The target is KhpA, an RNA-binding protein from an unclassified member of the Elusimicrobiota.

Its sequence, which may represent a single domain: MKDVLMYIIGSLVENPQAVKVGVAEDGDVVRFKLEVASSDRGKVIGKEGRVVKSIRTVLQTAAARQNKKVYLDID

The starting binder, an antibody Fv: VH: QVQLVQSGAEVKKTGSSVKVSCKASGYTFANYQYHWVRQAPGQALEWMGHFDPLYDMIKYNDKFKGRVTLTVDRSMSTAYMELSSLRSEDTAMYYCKTTYDKSAYWGQGTMVTVSS VL: DIVMTQSPDSLAVSLGERATINCKSSQSLLFKDFGGSDLTWYQQKPGQPPKLLIYWGSSRASGVPDRFSGSGSGTDFTLTISSLQAEDVAVYYCQNSFFTSYTFGQGTKVEIK

The predicted pose of the binder on its target:
Amino acid sequence: MKDVLMYIIGSLVENPQAVKVGVAEDGDVVRFKLEVASSDRGKVIGKEGRVVKSIRTVLQTAAARQNKKVYLDID
Amino acid sequence: QVQLVQSGAEVKKTGSSVKVSCKASGYTFANYQYHWVRQAPGQALEWMGHFDPLYDMIKYNDKFKGRVTLTVDRSMSTAYMELSSLRSEDTAMYYCKTTYDKSAYWGQGTMVTVSS
Amino acid sequence: DIVMTQSPDSLAVSLGERATINCKSSQSLLFKDFGGSDLTWYQQKPGQPPKLLIYWGSSRASGVPDRFSGSGSGTDFTLTISSLQAEDVAVYYCQNSFFTSYTFGQGTKVEIK
């Protein structure tokens, strides 16, 4: 799941070197923390949040195969 | 610049309800979470809940679940916290807050005084 | 339901001396591969809302003087003021936001000795 997130984010941002992704797991829940350059935040969120909602859907689809739930925070 | 401006102080009787507003400006309202935190006089900060307008998701502190209702009005860039069945121990300063660009922004606070 | 415990409850420090505040969480706040824990420090002066000092355990917020530093990882965290100044008299709170937990420590009051 982390690799999928990194791939998607790398396609969206201008400053891939500033991208940080952290993972925490508690039982059936996986929580991602994502940090991007301030100038790239709007690209990851997208108009009316459409991009970040799509990213979350992809992660949740992958997580469901392992009976996990995914939470994504953008810092 | 970035601001959160809360509604004015309230004096309420036990058993009534209060609704505090928090108007955001200087950024895109719907892209960030809105948290409500209270502080009784001389006491620690206490998290009450948050509304995430991006996902329309709400989380409450279990202590307050059932008495706290969080809503937002996107057209007015305003978050609301309503606390029902007020008790004297609900006398506190009520804050809204959000995080933008790695800085936390807090409203000025709304004093709610509950008396019998 | 993560419990945050601060120590001490109050602290008196001479101007220019080091102040050290501890915070312990009831479970690990570590995010693997991020280089930090989901722990935040706030400063609150009388009659004011809290102000963000430190996020991710050790990252200073914009405009925070470098005399403030955060350290620790997992369950044990420290806020250090390397040289206390008069404007640093306040109550300091730690907070977690790990896995939709958003609990605060009870606060530590810092005073000038």

The site spans helices and strands. The helices present Arg41, Ile45, Lys53 and Arg56, while the strands offer the stretch from Lys20 to Asp26, along with Arg31, Lys33, Glu35 and Tyr71. Binder residues are marked HC (heavy chain) or LC (light chain) and numbered sequentially along each chain; unmarked residues belong to the target.

All structures and binding effects here are computed estimates, with no experiment behind them. Each candidate is made from the best design so far and compared with it, and its edits carry forward only if it ranks higher.

## LC Thr100Asp

What does LC Thr100Asp, in CDR-L3, do for the design? Predicted binding is essentially unchanged. Threonine only grazes Arg31, whereas aspartate forms a salt bridge with it. The cost of drawing both charges out of water may cancel their attraction.

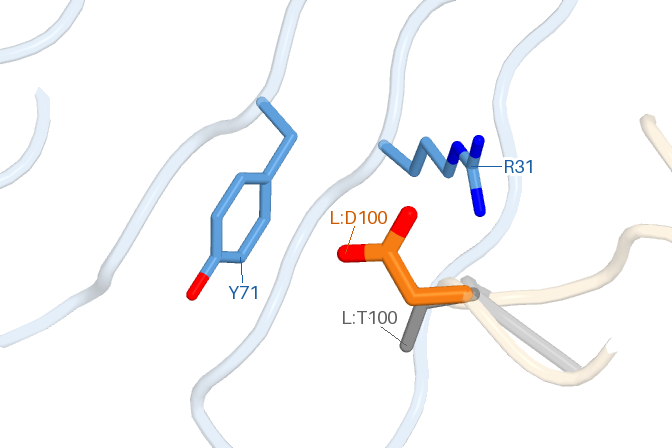
LC Thr100Asp is shown with the old side chain gray, the new one orange, and target Arg31 and Tyr71 blue. Here and below, any dashes link polar atoms that lie close in one sampled model; the discussion ignores those that don't recur across predictions.

## HC Tyr32Lys and Lys102Asp

How does the binder fare with HC Tyr32Lys in CDR-H1 and HC Lys102Asp in CDR-H3? It ranks lower. The tyrosine originally lies against Arg41 and hydrogen-bonds to it, while HC Lys102 pairs with Glu35. No reliable pose emerges for the candidate, but either edit could bring like charges together.

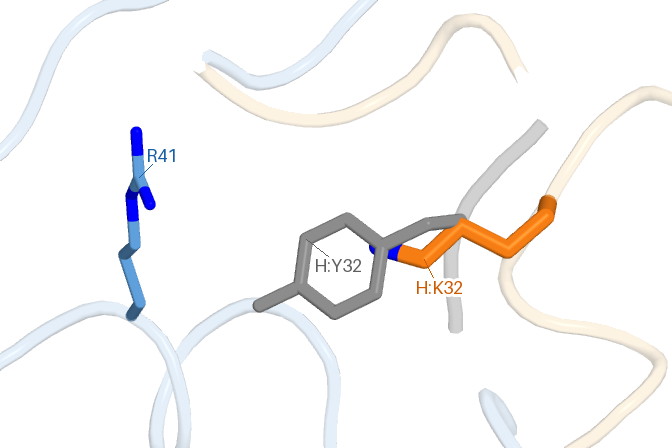
HC Tyr32Lys is shown beside target Arg41.

## LC Asp33Gln

What follows from LC Asp33Gln in CDR-L1? Predicted binding is reduced. The edit removes the charge behind a salt bridge with Lys2 and lengthens the side chain. Either might matter, and the new pose is too uncertain to tell.

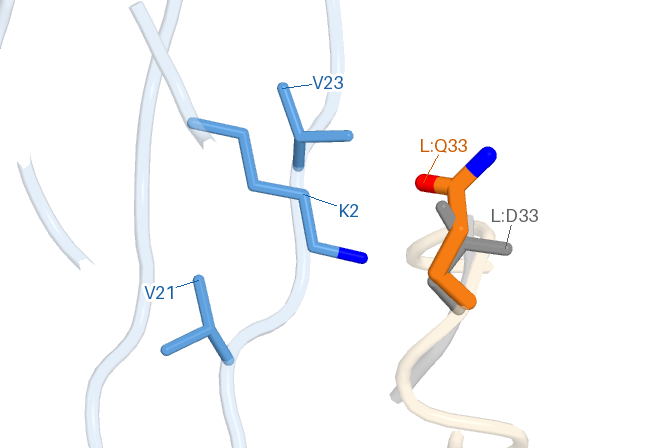
LC Asp33Gln appears with target Lys2, Val21 and Val23.

## LC Phe31Asp

How does LC Phe31Asp, in the same loop, compare? This candidate is a poorer predicted binder. Phenylalanine covers Gly22, Val23, Ala24, Arg31 and Lys33. A small, charged aspartate probably cannot replace that broad packing, although its own contacts cannot be modeled reliably.

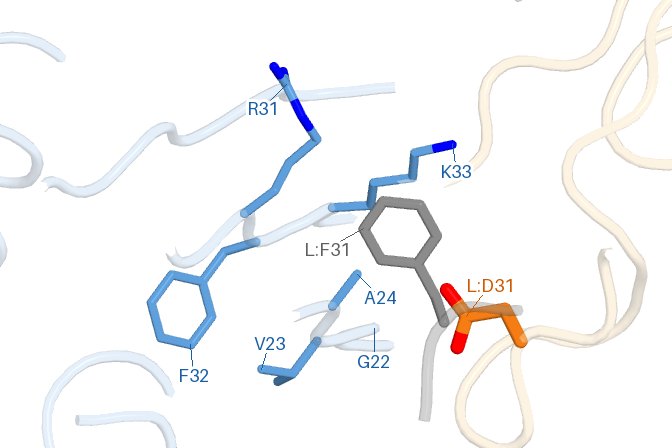
LC Phe31Asp is drawn with target Gly22 to Ala24 and Arg31 to Lys33.

## HC Tyr55Arg

What is the effect of HC Tyr55Arg in CDR-H2? It is predicted to diminish binding. Tyrosine rests against Lys53 and Arg56, whose long side chains suit an aromatic neighbor. Arginine would plausibly repel both, though there is no dependable pose to confirm this.

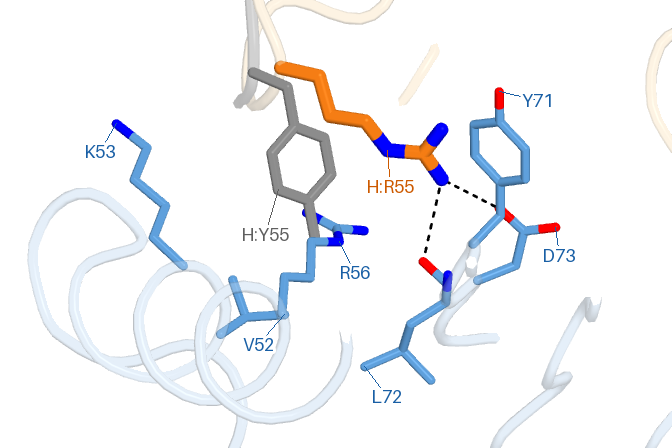
HC Tyr55Arg is shown near target Lys53, Arg56 and Leu72.

## HC Asn31Trp

Where does HC Asn31Trp, in CDR-H1, place the design? It ranks higher and becomes the best design so far. Asparagine touches Ile45; tryptophan covers both Ile45 and Gly42 and adds a backbone hydrogen bond with Arg41. Glycine's lack of a side chain likely leaves room for the broad ring, and the gain apparently outweighs lost packing between LC Phe34 and Glu35.

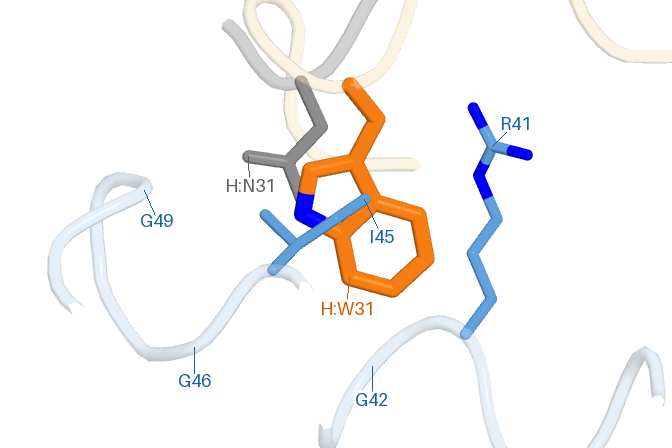
HC Asn31Trp appears with target Arg41, Gly42 and Ile45.

## LC Phe31Leu, Ser59Arg and Phe98Trp

What happens with one edit in each light-chain CDR: LC Phe31Leu, LC Ser59Arg and LC Phe98Trp? The candidate ranks about level, so none is kept. Leucine retains only Gly22 from the phenylalanine's patch, arginine brings a like charge near Lys20, and tryptophan meets Ala24 as its predecessor does. A new hydrogen bond from LC Ser97 to Lys33 may help offset the drawbacks.

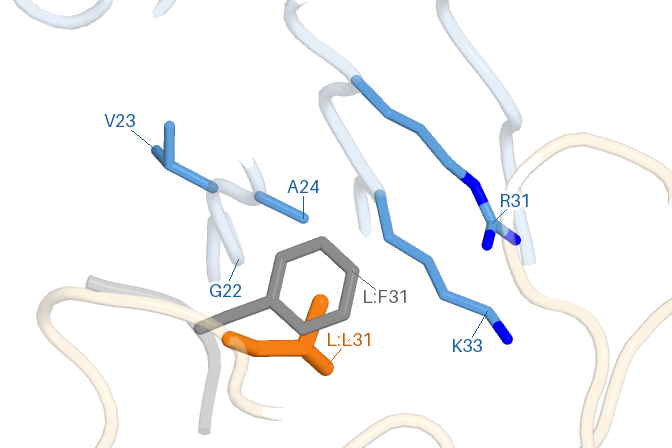
LC Phe31Leu is drawn with target Gly22 to Ala24, Arg31 and Lys33.

## HC Asp52Asn

Does HC Asp52Asn, in CDR-H2, make a difference? It does: predicted binding is reduced. The aspartate sits close to Asp73, so neutralizing it might be expected to relieve repulsion. The candidate cannot be placed with confidence, however, and the contacts leave the result unexplained.

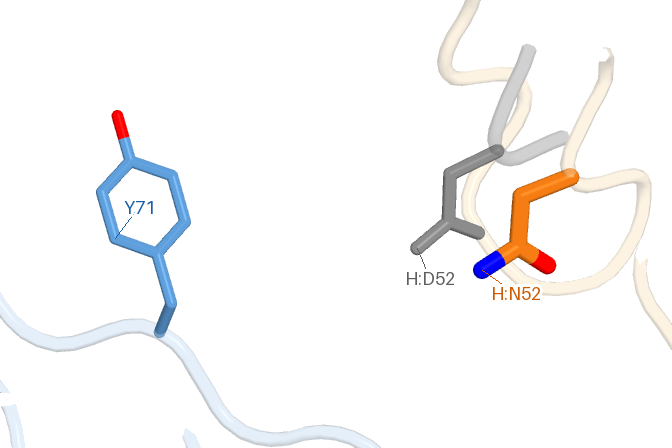
HC Asp52Asn is shown beside target Tyr71.

## HC Tyr100Phe and LC Phe99Glu

What comes of pairing HC Tyr100Phe in CDR-H3 with LC Phe99Glu in CDR-L3? The result is a far poorer predicted binder, with no trustworthy pose. HC Tyr100 only brushes Asp75, but LC Phe99 lies across Asp26, Val29 and Arg31. Trading that ring for an acid near Asp26 is a plausible cause, though the edits are not separated.

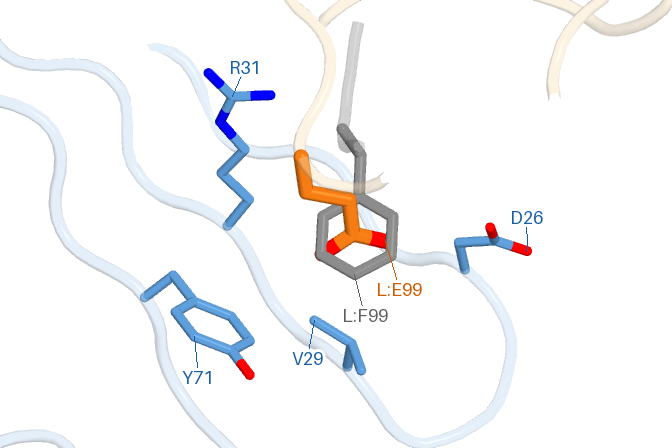
LC Phe99Glu appears with target Asp26, Val29, Arg31 and Tyr71.

## LC Asp33Asn and Phe99Leu

How do LC Asp33Asn and LC Phe99Leu fare together? Predicted binding is improved, and both carry forward. In the preceding best design, the aspartate simply rests against Lys2. Asparagine keeps that contact, touches Val23 and hydrogen-bonds to the backbone of Val21 and Val23. Its amide can donate hydrogen bonds, perhaps at a reach that suits this strand better than glutamine's.

Leucine keeps the packing on Asp26 and Val29, extends it to Ala24 and Glu25, and meets Arg31 through a backbone hydrogen bond. Nearby, LC Lys32 gains a salt bridge with Glu25, while LC Phe31 loses some packing. Neither edit can be credited alone.

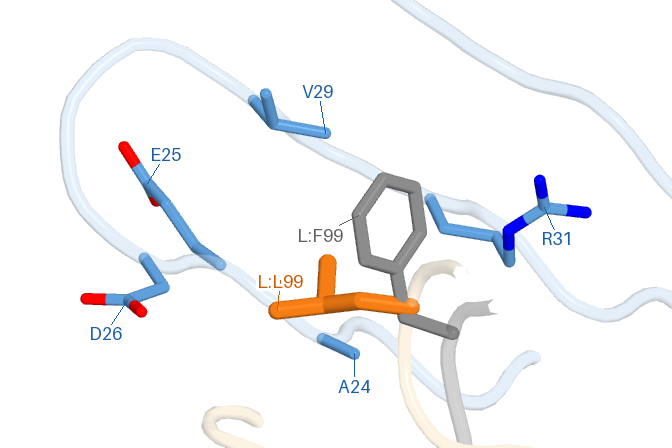
LC Phe99Leu is drawn with target Ala24 to Asp26, Val29 and Arg31.

## HC Tyr32Glu, LC Leu99Tyr and LC Thr100Glu

What if HC Tyr32Glu accompanies LC Leu99Tyr and LC Thr100Glu? The candidate is inferior by the score and adopts a different pose. HC Glu32 loses the tyrosine's contact with Arg41. LC Tyr99 leaves the leucine's patch for Arg56 and Asp73, and LC Glu100 lies against Tyr71. These new contacts apparently do not repay those surrendered.

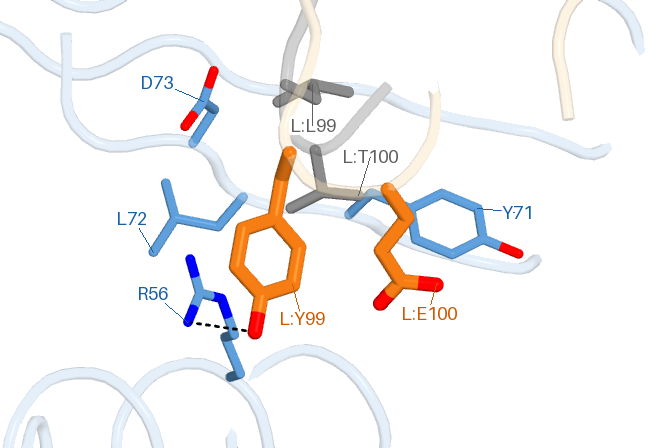
LC Leu99Tyr and LC Thr100Glu appear with target Arg56 and Tyr71 to Asp73, the old binder overlaid on the new pose.

## HC Tyr32Gln and Tyr100Asn

What do two amides, HC Tyr32Gln and HC Tyr100Asn, bring? They are predicted to diminish binding. The first tyrosine leans on Arg41 and the second skims Asp73, but neither replacement holds a lasting contact. The salt bridge from LC Lys32 to Glu25 also disappears, suggesting that the effects spread across the interface.

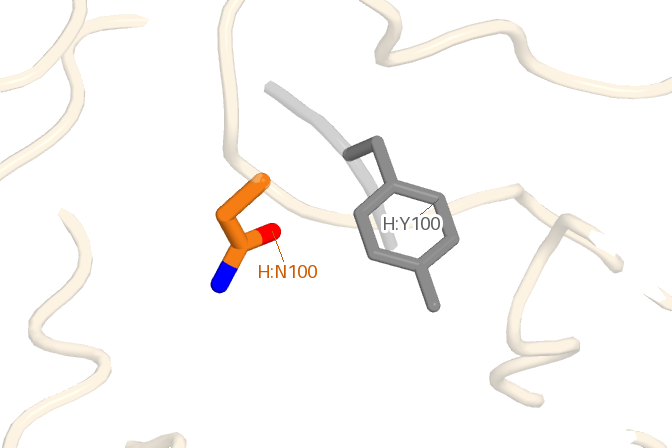
HC Tyr100Asn is shown with the old binder overlaid on the new pose and no target residue near enough to draw.

## HC Tyr55Asp and LC Leu99Asn

Where does a candidate with HC Tyr55Asp and LC Leu99Asn stand? It ranks lower. Aspartate might seem a match for Lys53 and Arg56, yet it makes no stable contact where tyrosine packs and bonds to the Leu72 backbone. Asparagine only grazes the leucine's patch. Both smaller, polar side chains probably leave useful surface uncovered.

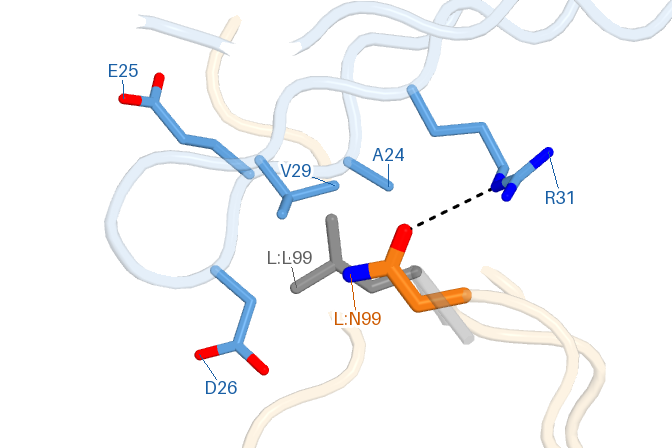
LC Leu99Asn appears with target Ala24 to Asp26, Val29 and Arg31.

## HC Tyr55Asp, LC Trp56Asn and LC Ser97Tyr

And if HC Tyr55Asp comes with LC Trp56Asn in CDR-L2 and LC Ser97Tyr in CDR-L3? Predicted binding is sharply reduced. The aspartate scarcely reaches Lys53 and Arg56. Asparagine hydrogen-bonds to Lys33 but gives up tryptophan's packing against Lys20 and Lys33, and tyrosine loses serine's hydrogen bonds to Lys33. Together these losses seem to overwhelm a new salt bridge between HC Asp52 and Arg56.

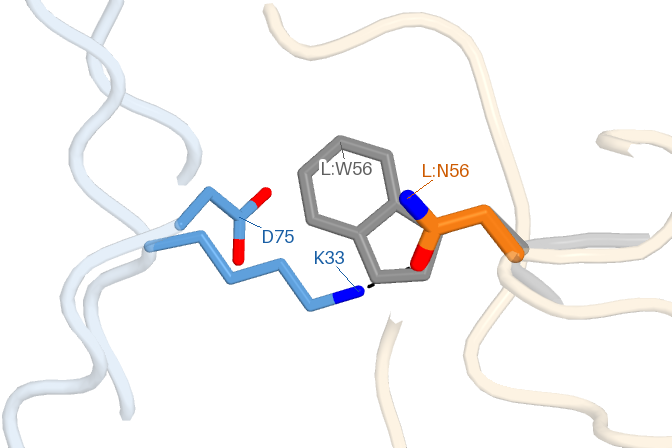
LC Trp56Asn is drawn with target Lys33 and Asp75, the old binder overlaid on the new pose.

## LC Phe34Asn and Thr100Phe

What results from LC Phe34Asn in CDR-L1 with LC Thr100Phe in CDR-L3? This is a better predicted binder, and both edits are kept. The old side chains make only glancing contacts. Now asparagine hydrogen-bonds to the Val21 backbone and phenylalanine packs against Arg31 and Tyr71, although LC Leu99 slips off Glu25 and Val29. Covering Arg31 may be worth more than the earlier salt bridge to it, but the paired edit prevents a firm conclusion.

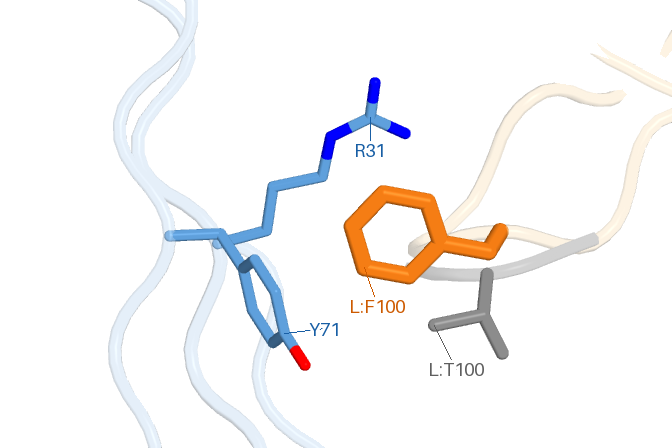
LC Thr100Phe is shown with target Arg31 and Tyr71.

## HC Leu54Ile, HC Met57Glu and LC Leu30Arg

How does the design respond to HC Leu54Ile and HC Met57Glu in CDR-H2, plus LC Leu30Arg in CDR-L1? The trio is predicted to boost binding and carries forward. Isoleucine trades leucine's contacts with Val52 and Lys53 for nonpolar Ile45. Methionine lies against Tyr71, whereas glutamate forms a salt bridge with Arg56, and HC Lys59 now packs and hydrogen-bonds with Tyr71. LC position 30 has no persistent contact before or after, so the heavy-chain edits seem the likelier contributors, though none is isolated.

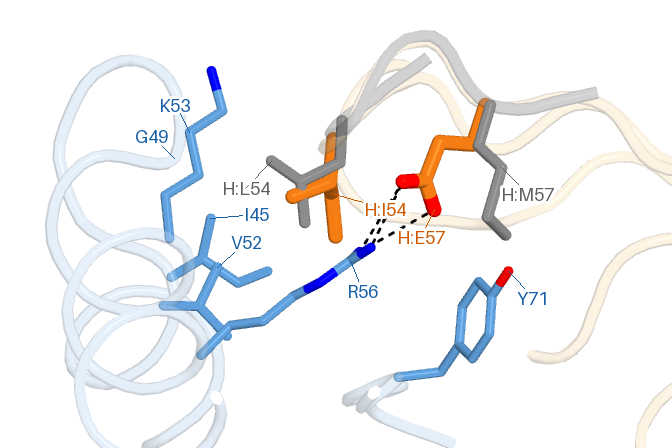
HC Leu54Ile and HC Met57Glu appear with target Ile45, Val52, Lys53, Arg56 and Tyr71.

## HC Tyr55Val and LC Trp56Phe

What do HC Tyr55Val and LC Trp56Phe do? The candidate ranks far lower. Valine still touches Lys53 and Arg56 but lacks a hydroxyl for the Leu72 backbone. Phenylalanine merely brushes Lys33 and Glu35, where tryptophan covers Lys20, Val21 and Lys33. HC Glu57 and HC Lys59 also lose their links to Arg56 and Tyr71. Hydrophobic character alone seems insufficient for this pair of positions.

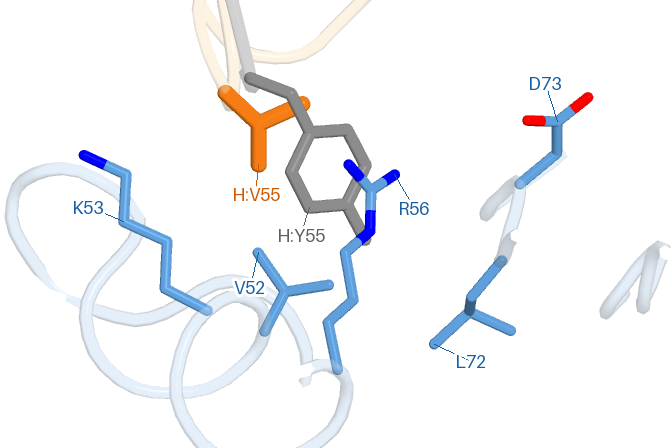
HC Tyr55Val is drawn near target Lys53, Arg56 and Leu72.

## HC Tyr55Gln, LC Asp38Trp and LC Phe98Asn

How does HC Tyr55Gln fare alongside LC Asp38Trp in CDR-L1 and LC Phe98Asn in CDR-L3? The combination is inferior by the score. Glutamine keeps the Leu72 hydrogen bond and adds one to Asp73, but loses Lys53. Tryptophan gains packing from Gly22 to Ala24 at the cost of the salt bridge with Lys33, and asparagine hardly reaches Ala24, where phenylalanine rests. HC Glu57 also switches from Arg56 to Arg31, so the cause may be shared.

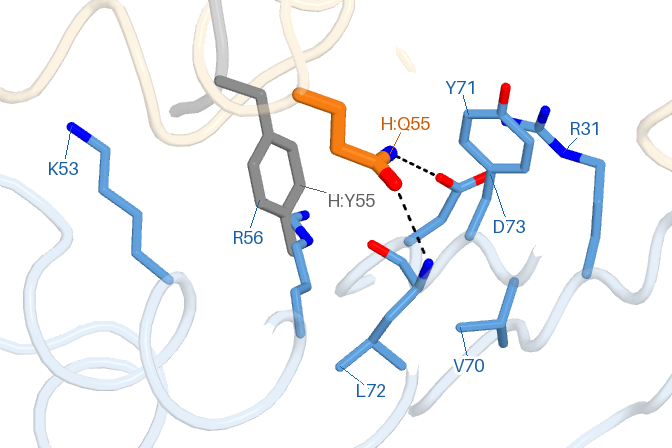
HC Tyr55Gln is shown near target Lys53, Arg56, Leu72 and Asp73.

## The resulting design

The best design overall is the candidate that adds HC Leu54Ile, HC Met57Glu and LC Leu30Arg. It inherits HC Asn31Trp, LC Asp33Asn, LC Phe99Leu, LC Phe34Asn and LC Thr100Phe, and is a far better predicted binder than the start, with a confidently modeled interface.

Its sequence: VH: QVQLVQSGAEVKKTGSSVKVSCKASGYTFAWYQYHWVRQAPGQALEWMGHFDPIYDEIKYNDKFKGRVTLTVDRSMSTAYMELSSLRSEDTAMYYCKTTYDKSAYWGQGTMVTVSS VL: DIVMTQSPDSLAVSLGERATINCKSSQSLRFKNNGGSDLTWYQQKPGQPPKLLIYWGSSRASGVPDRFSGSGSGTDFTLTISSLQAEDVAVYYCQNSFLFSYTFGQGTKVEIK

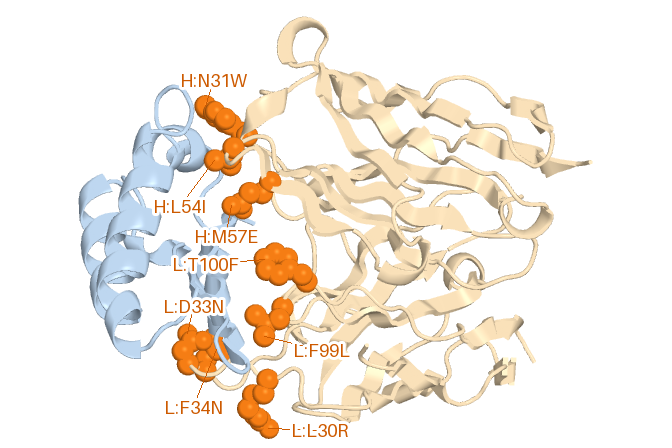
The final complex shows the target in pale blue and the binder in pale orange, with side chains that differ from the start as orange spheres.

Against the helices, the predictions favor aromatic rings: HC Trp31 over Gly42 and Ile45, HC Tyr32 on Arg41, and HC Tyr55 on Lys53 and Arg56, with acidic HC Glu57 alongside. On the strands, they favor short amides at LC 33 and LC 34 for the target backbone, and nonpolar cover from LC Trp56, LC Leu99 and LC Phe100. LC Asp38 and HC Lys102 supply opposite charges for Lys33 and Glu35. Many of these preferences rest on combined edits and are therefore tentative.

The predictions argue against replacing well-packed rings with charged or small polar side chains, and against exchanging HC Asp52 for asparagine. They favor close packing supported by backbone hydrogen bonds, while an extra salt bridge alone may add little.